Q: What is the target, and where does the binder sit on it?

A: It is low calcium response locus protein H, a type III secretion chaperone from Yersinia pestis. The site is mostly helical, with nonpolar and aromatic side chains bordered by lysines and glutamates. All structures here are computed models, and every effect on binding is a prediction drawn from them, not a measurement.

Q: Here is the target sequence: MQQETTDTQEYQLAMESFLKGGGTIAMLNEISSDTLEQLYSLAFNQYQSGKYEDAHKVFQALCVLDHYDSRFFLGLGACRQAMGQYDLAIHSYSYGAIMDIKEPRFPFHAAECLLQKGELAEAESGLFLAQELIADKTEFKELSTRVSSMLEAIKLKKEMEHECVDNP

And here is the starting minibinder, 73 residues long: SLRAEAQATFARFKRAAAEAGPSDDDRILRANVDFFFRFSPVDDPDFLYGVMIILDRFMERIERRVANGEPPE

How do they meet?

A: Mainly through binder helices 2 and 3. On helix 2, F35, F36 and F39 cover a surface that includes target I90, A97, P107 and L114, and N32 hydrogen-bonds to the backbone of target I101. Binder D25 and R38 form salt bridges with target K102 and E122, respectively. On helix 3, F47, V51 and I54 gather around target I98.

Q: What does D46L/I53V do?

A: Predicted affinity rises slightly, and this variant becomes the incumbent, the design on which further replacements are made. Both positions are on helix 3. D46 only grazes target Y95, whereas leucine rests against it, plausibly because a nonpolar side chain suits an aromatic ring better than a carboxylate does. V53 keeps the contact that isoleucine has with target K20. The gain belongs to the pair.

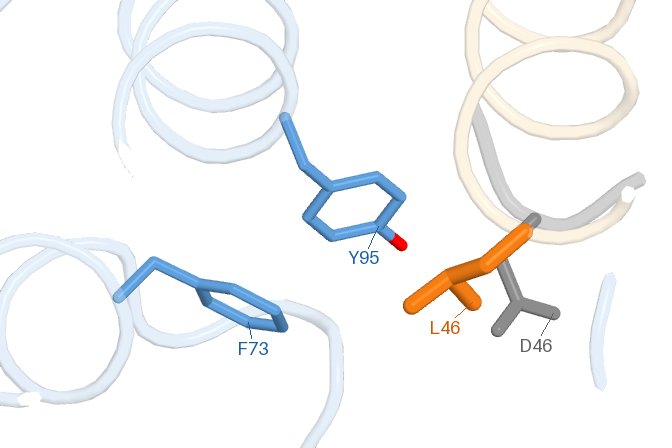
D46L beside target F73 and Y95, with the old side chain gray, the new one orange and target residues blue. Only one of the repeated predictions is pictured each time, with dashes for its possible hydrogen bonds; only those that persist from model to model count as bonds in the text.

Q: What about S40Y/L46A?

A: It is expected to be a much weaker binder, so the incumbent stays. In the loop before helix 3, Y40 leans on target S94, where serine only skims target H91. A46 is too short to keep the contact with target Y95, and binder N32 changes backbone partners. Lost packing, a crowded loop or both could be responsible.

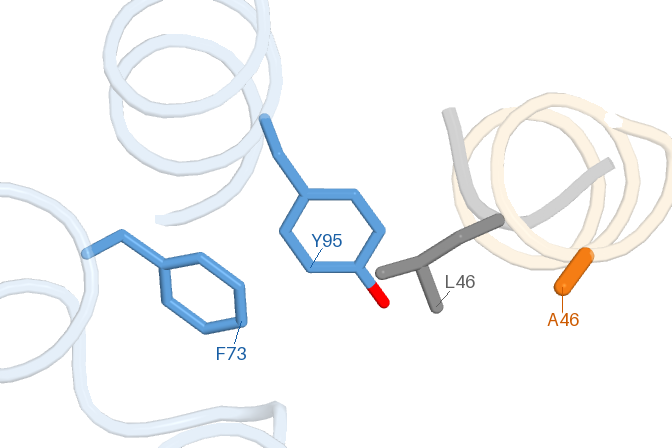
L46A with target F73 and Y95.

Q: How does N32I/G50F fare?

A: It is a poorer predicted binder and is dropped. On helix 2, I32 touches target A97 and L129, but its side chain cannot make asparagine's hydrogen bond. On helix 3, F50 reaches target H67 and M99, where glycine offers little contact. Meanwhile binder F35 and F36 lose some of their packing, so the added bulk may disturb the existing fit.

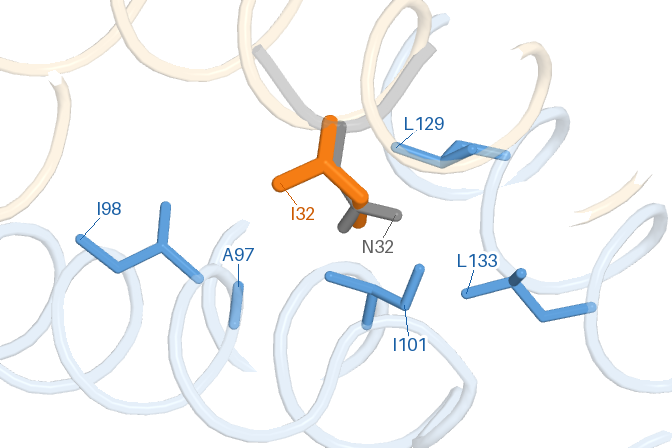
N32I with target A97, I98, I101, L129 and L133.

Q: And I28A/F47W?

A: Predicted binding is essentially unchanged, and neither replacement is kept. On helix 2, A28 still meets target I101 but trades L133 for K102. W47 preserves phenylalanine's packing against target S94, Y95 and I98 and adds hydrogen bonds to S94 and Y95. Such bonds need not pay off, since polar groups give up water to form them.

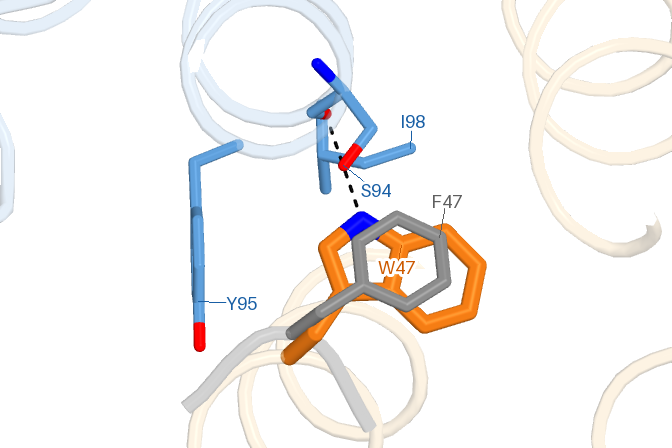
F47W with target S94, Y95 and I98.

Q: What happens with R38Q/R57V?

A: Predicted affinity holds level, leaving the incumbent in place. In the incumbent's model, R38 on helix 2 only brushes target S125, and Q38 is just as marginal against target E122. Position 57 on helix 3 has no lasting contact as either residue, which may be why removing these charges matters little.

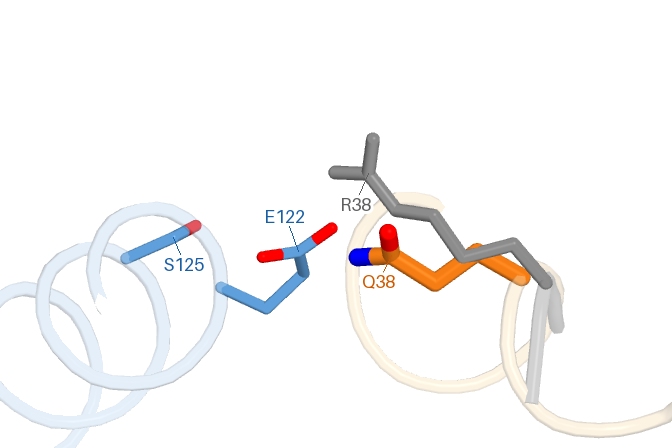
R38Q with target E122 and S125.

Q: What comes of I28L/F39N/V42L/F47L?

A: There is no clear predicted gain or loss, and the set is not adopted. L28 keeps target I101 and L133 and adds K102. N39 gives up the contacts of F39 with target I90 and H91 but hydrogen-bonds to E122. In the loop, L42 newly reaches target H91, while L47 stays on target Y95 and exchanges S94 and I98 for F73 and H91. These trades may cancel.

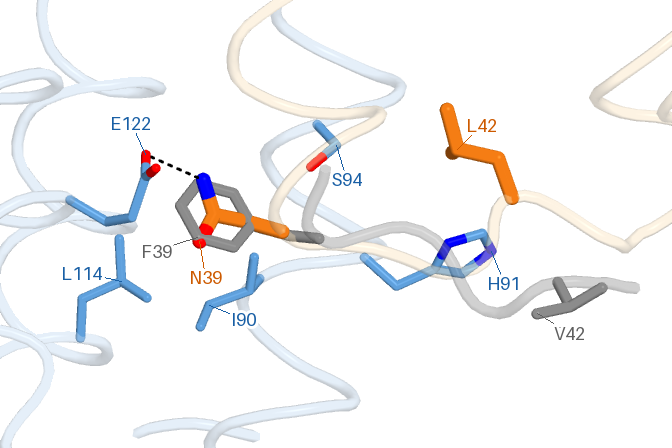
F39N/V42L with target I90, H91, S94, L114 and E122.

Q: How about N32W/P41H/L46F/Y49Q?

A: This is a large predicted loss, and the variant is set aside. In the incumbent, N32 bonds to the backbone of target I101, loop residue P41 rests on target H91, and L46 meets target Y95, while Y49 on helix 3 has no stable partner. The variant cannot be placed reliably on the target, so there are no new contacts to explain the loss.

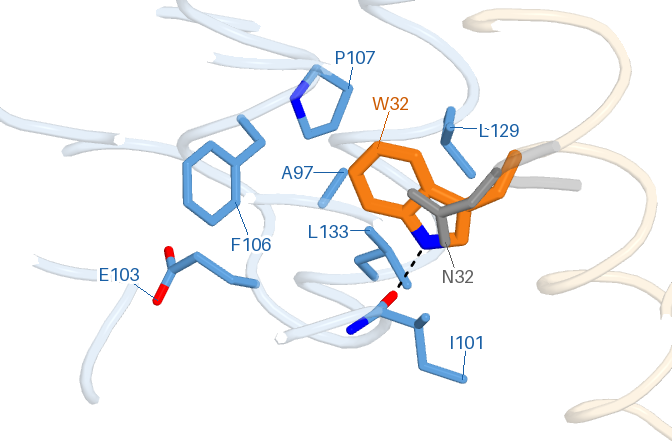
N32W with target residues including A97, I101, F106, P107 and L129.

Q: What does D25W/A31Y/F47Y/V53E do?

A: Predicted affinity falls sharply, so the incumbent remains. On helix 2, W25 lies against target I101 and K102 but forfeits the salt bridge, and Y31 reaches target L129 and E132 where alanine hardly engages. Y47 keeps phenylalanine's partners. E53 loses target K20 despite its opposite charge, suggesting that this contact depends on lysine's nonpolar stem. No single replacement can be blamed.

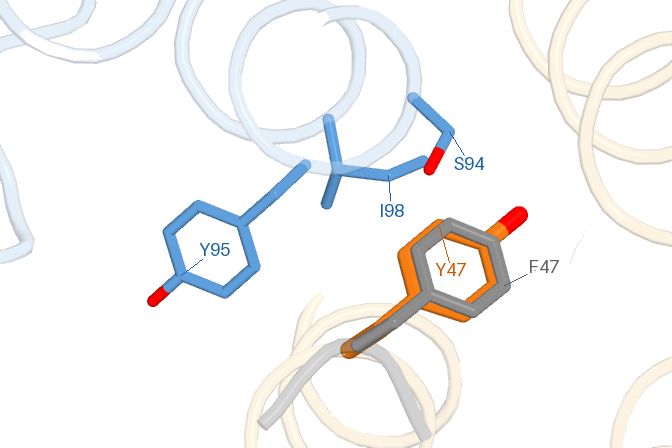
F47Y with target S94, Y95 and I98.

Q: And R30I/V53A?

A: It is expected to be a much stronger binder and becomes the incumbent. A53 keeps target K20 and adds Y68, while position 30 on helix 2 makes no lasting contact before or after. The whole binder shifts: its N32 now bonds to the backbone of target A97 instead of I101, and its I28 moves from target L133 to L129. The new seating may underlie the gain, but the contacts do not show which replacement causes it.

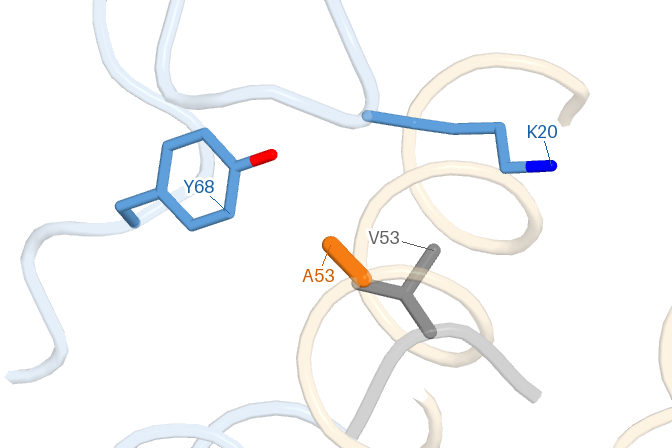
V53A with target K20 and Y68.

Q: What happens with Y49N/V51F?

A: The pair is predicted to weaken binding greatly and is discarded. In the incumbent's new seating, helix 3 lays Y49 across target E16, L19 and K20, and V51 against target Y95. Neither new residue holds a contact, and the binder shifts again. Asparagine may be too short to span its patch, and phenylalanine too large for valine's place.

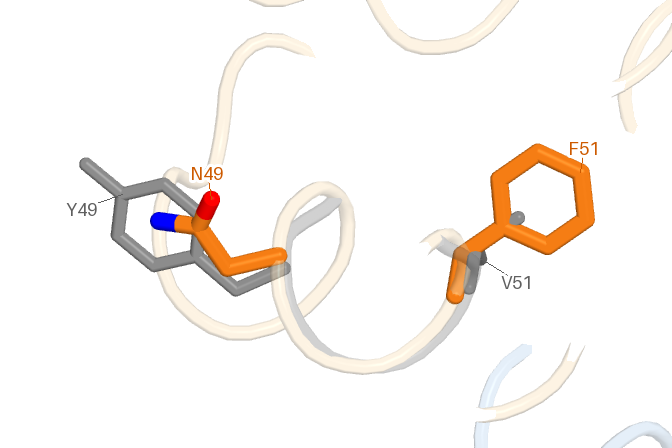
Y49N/V51F, with the old binder laid onto the new pose and no target residue near enough to draw.

Q: How does A4R/A18E/F47L/I54V compare?

A: Predicted affinity is about the same, so nothing carries forward. Positions 4 and 18 on helix 1 have no steady partners either way. L47 retains target F73 and Y95 while swapping H67 for H91, and V54 covers target I98 and M99 as isoleucine does. Smaller nonpolar side chains seem adequate here.

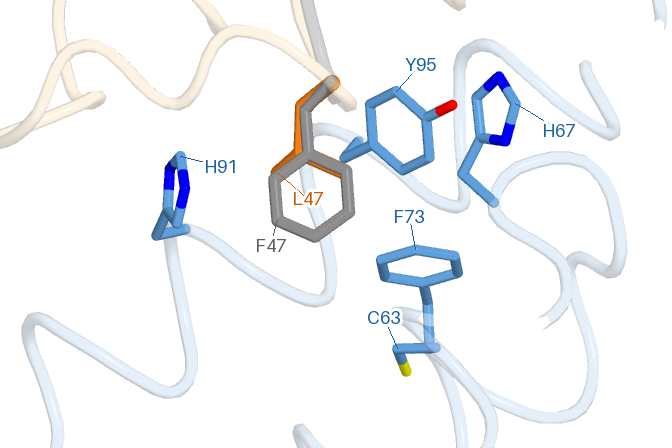
F47L with target C63, H67, F73, H91 and Y95.

Q: And F47L/I54V alone?

A: Again predicted binding is level with the incumbent, which stays. L47 makes the same exchange of target H67 for H91, and V54 keeps target I98 and M99. Comparing the two variants suggests that the charges on helix 1 contribute little.

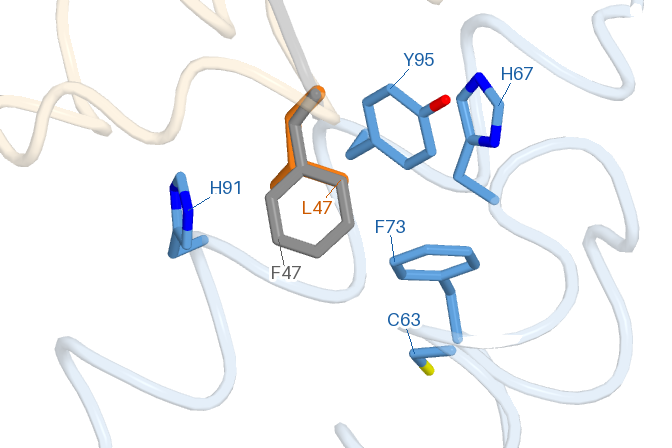
F47L near target C63, H67, F73, H91 and Y95.

Q: What about F47N/Y49M?

A: Predicted affinity barely moves, and the pair is not retained. N47 holds target Y95 but lets go of H67 and F73. M49 spans target E16, L19 and K20 as tyrosine does, so reach may matter more than an aromatic ring there. The contacts do not explain why reduced packing at position 47 is tolerated.

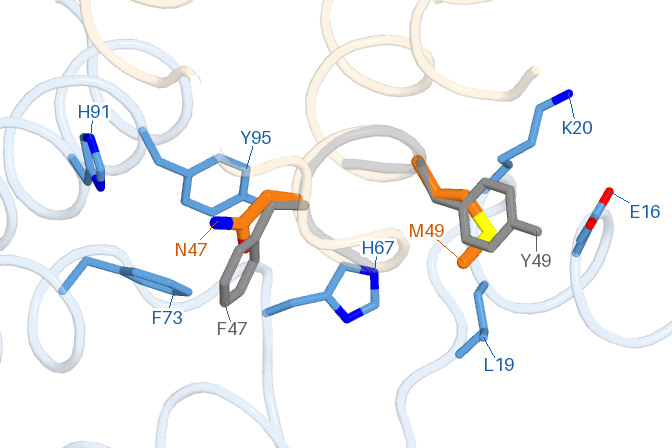
F47N/Y49M with target E16, L19, K20, H67, F73, H91 and Y95.

Q: What comes of D24T/F39N/F47L/A53V?

A: There is a slight predicted gain, making this the incumbent. On helix 2, T24 just brushes target E132, where aspartate has no steady contact. N39 leaves phenylalanine's partners, target L114 and E122, to rest on I90, and its backbone hydrogen-bonds to target H91. L47 keeps target F73 and Y95 but loses H67, and V53 adds target G22 to K20 and Y68. The small benefit cannot be assigned to any one change.

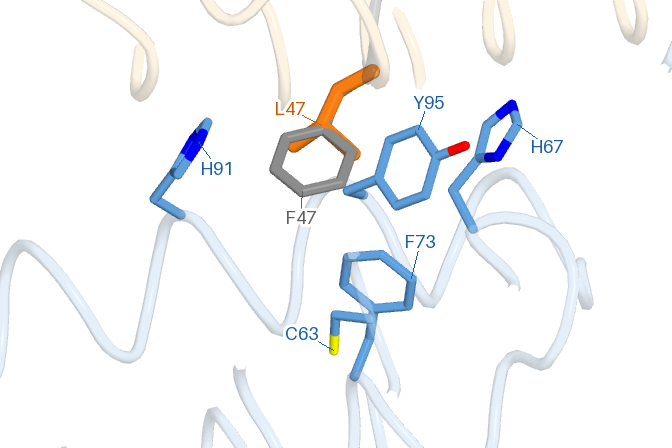
F47L alongside target C63, H67, F73, H91 and Y95.

Q: How does N39W/Y49H fare?

A: It is a comparable predicted binder, and the incumbent stands. W39 keeps target I90, adds L114 and K117, and hydrogen-bonds to E122, though the backbone bond to target H91 goes. H49 holds target L19 and K20 but loses E16. The effects may offset each other, or both may be small.

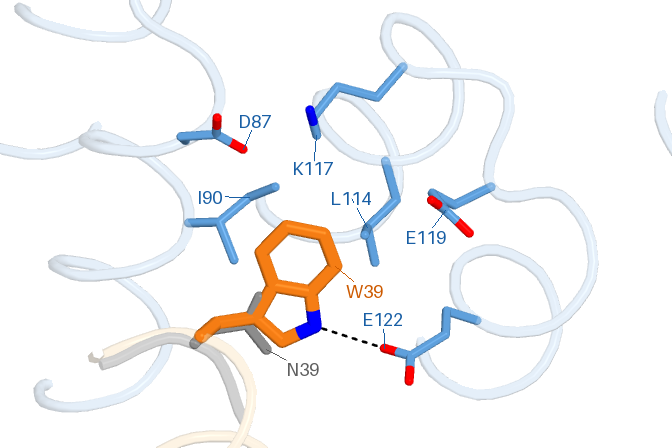
N39W with target D87, I90, L114, K117, E119 and E122.

Q: Which design ranks best overall?

A: The one carrying D24T/R30I/F39N/D46L/F47L/I53V relative to the start. It is expected to be a much stronger binder than the starting design, and its interface is modeled with confidence.

Its sequence is: SLRAEAQATFARFKRAAAEAGPSTDDRILIANVDFFFRNSPVDDPLLLYGVMVILDRFMERIERRVANGEPPE

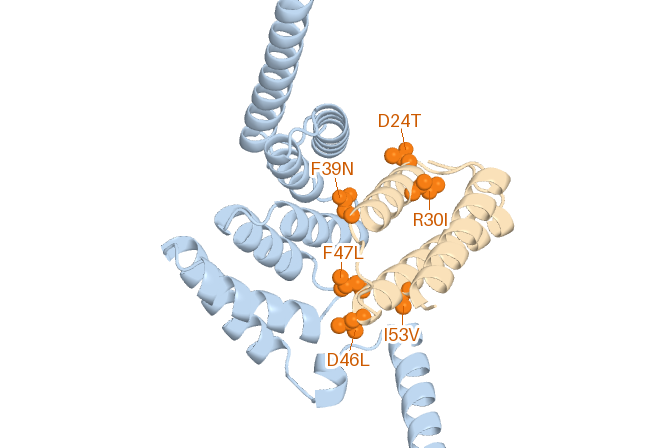
The whole final complex, with the target pale blue, the binder pale orange and side chains that differ from the start as orange spheres.

Q: What does this target want from a binder?

A: The predictions favor two largely nonpolar helical faces with a few polar anchors. On helix 2, that means aromatic F35 and F36 over the surface around target S94, an aliphatic residue at 28 against target I101, and N32 bonding to the target backbone. Binder D25 and R38 flank these, pairing with target K102 and E122.

On helix 3, they favor leucine at 46, which ends up against target I25, V64 and H67, and a side chain at 49 long enough to reach target L19 and K20. Compact nonpolar residues suit 51, 53 and 54, facing target Y95, K20 and I98, respectively. Binder positions 39 and 47 accept varied side chains. I30 is worth keeping despite its lack of contacts, since it arrives with the large predicted gain.

The predictions argue against nonpolar or bulky replacements for binder D25 and N32, large rings at 40, 50 or 51, alanine or phenylalanine at 46, amides at 49 and glutamate at 53. Each of these appears alongside other replacements, so each warning remains an inference.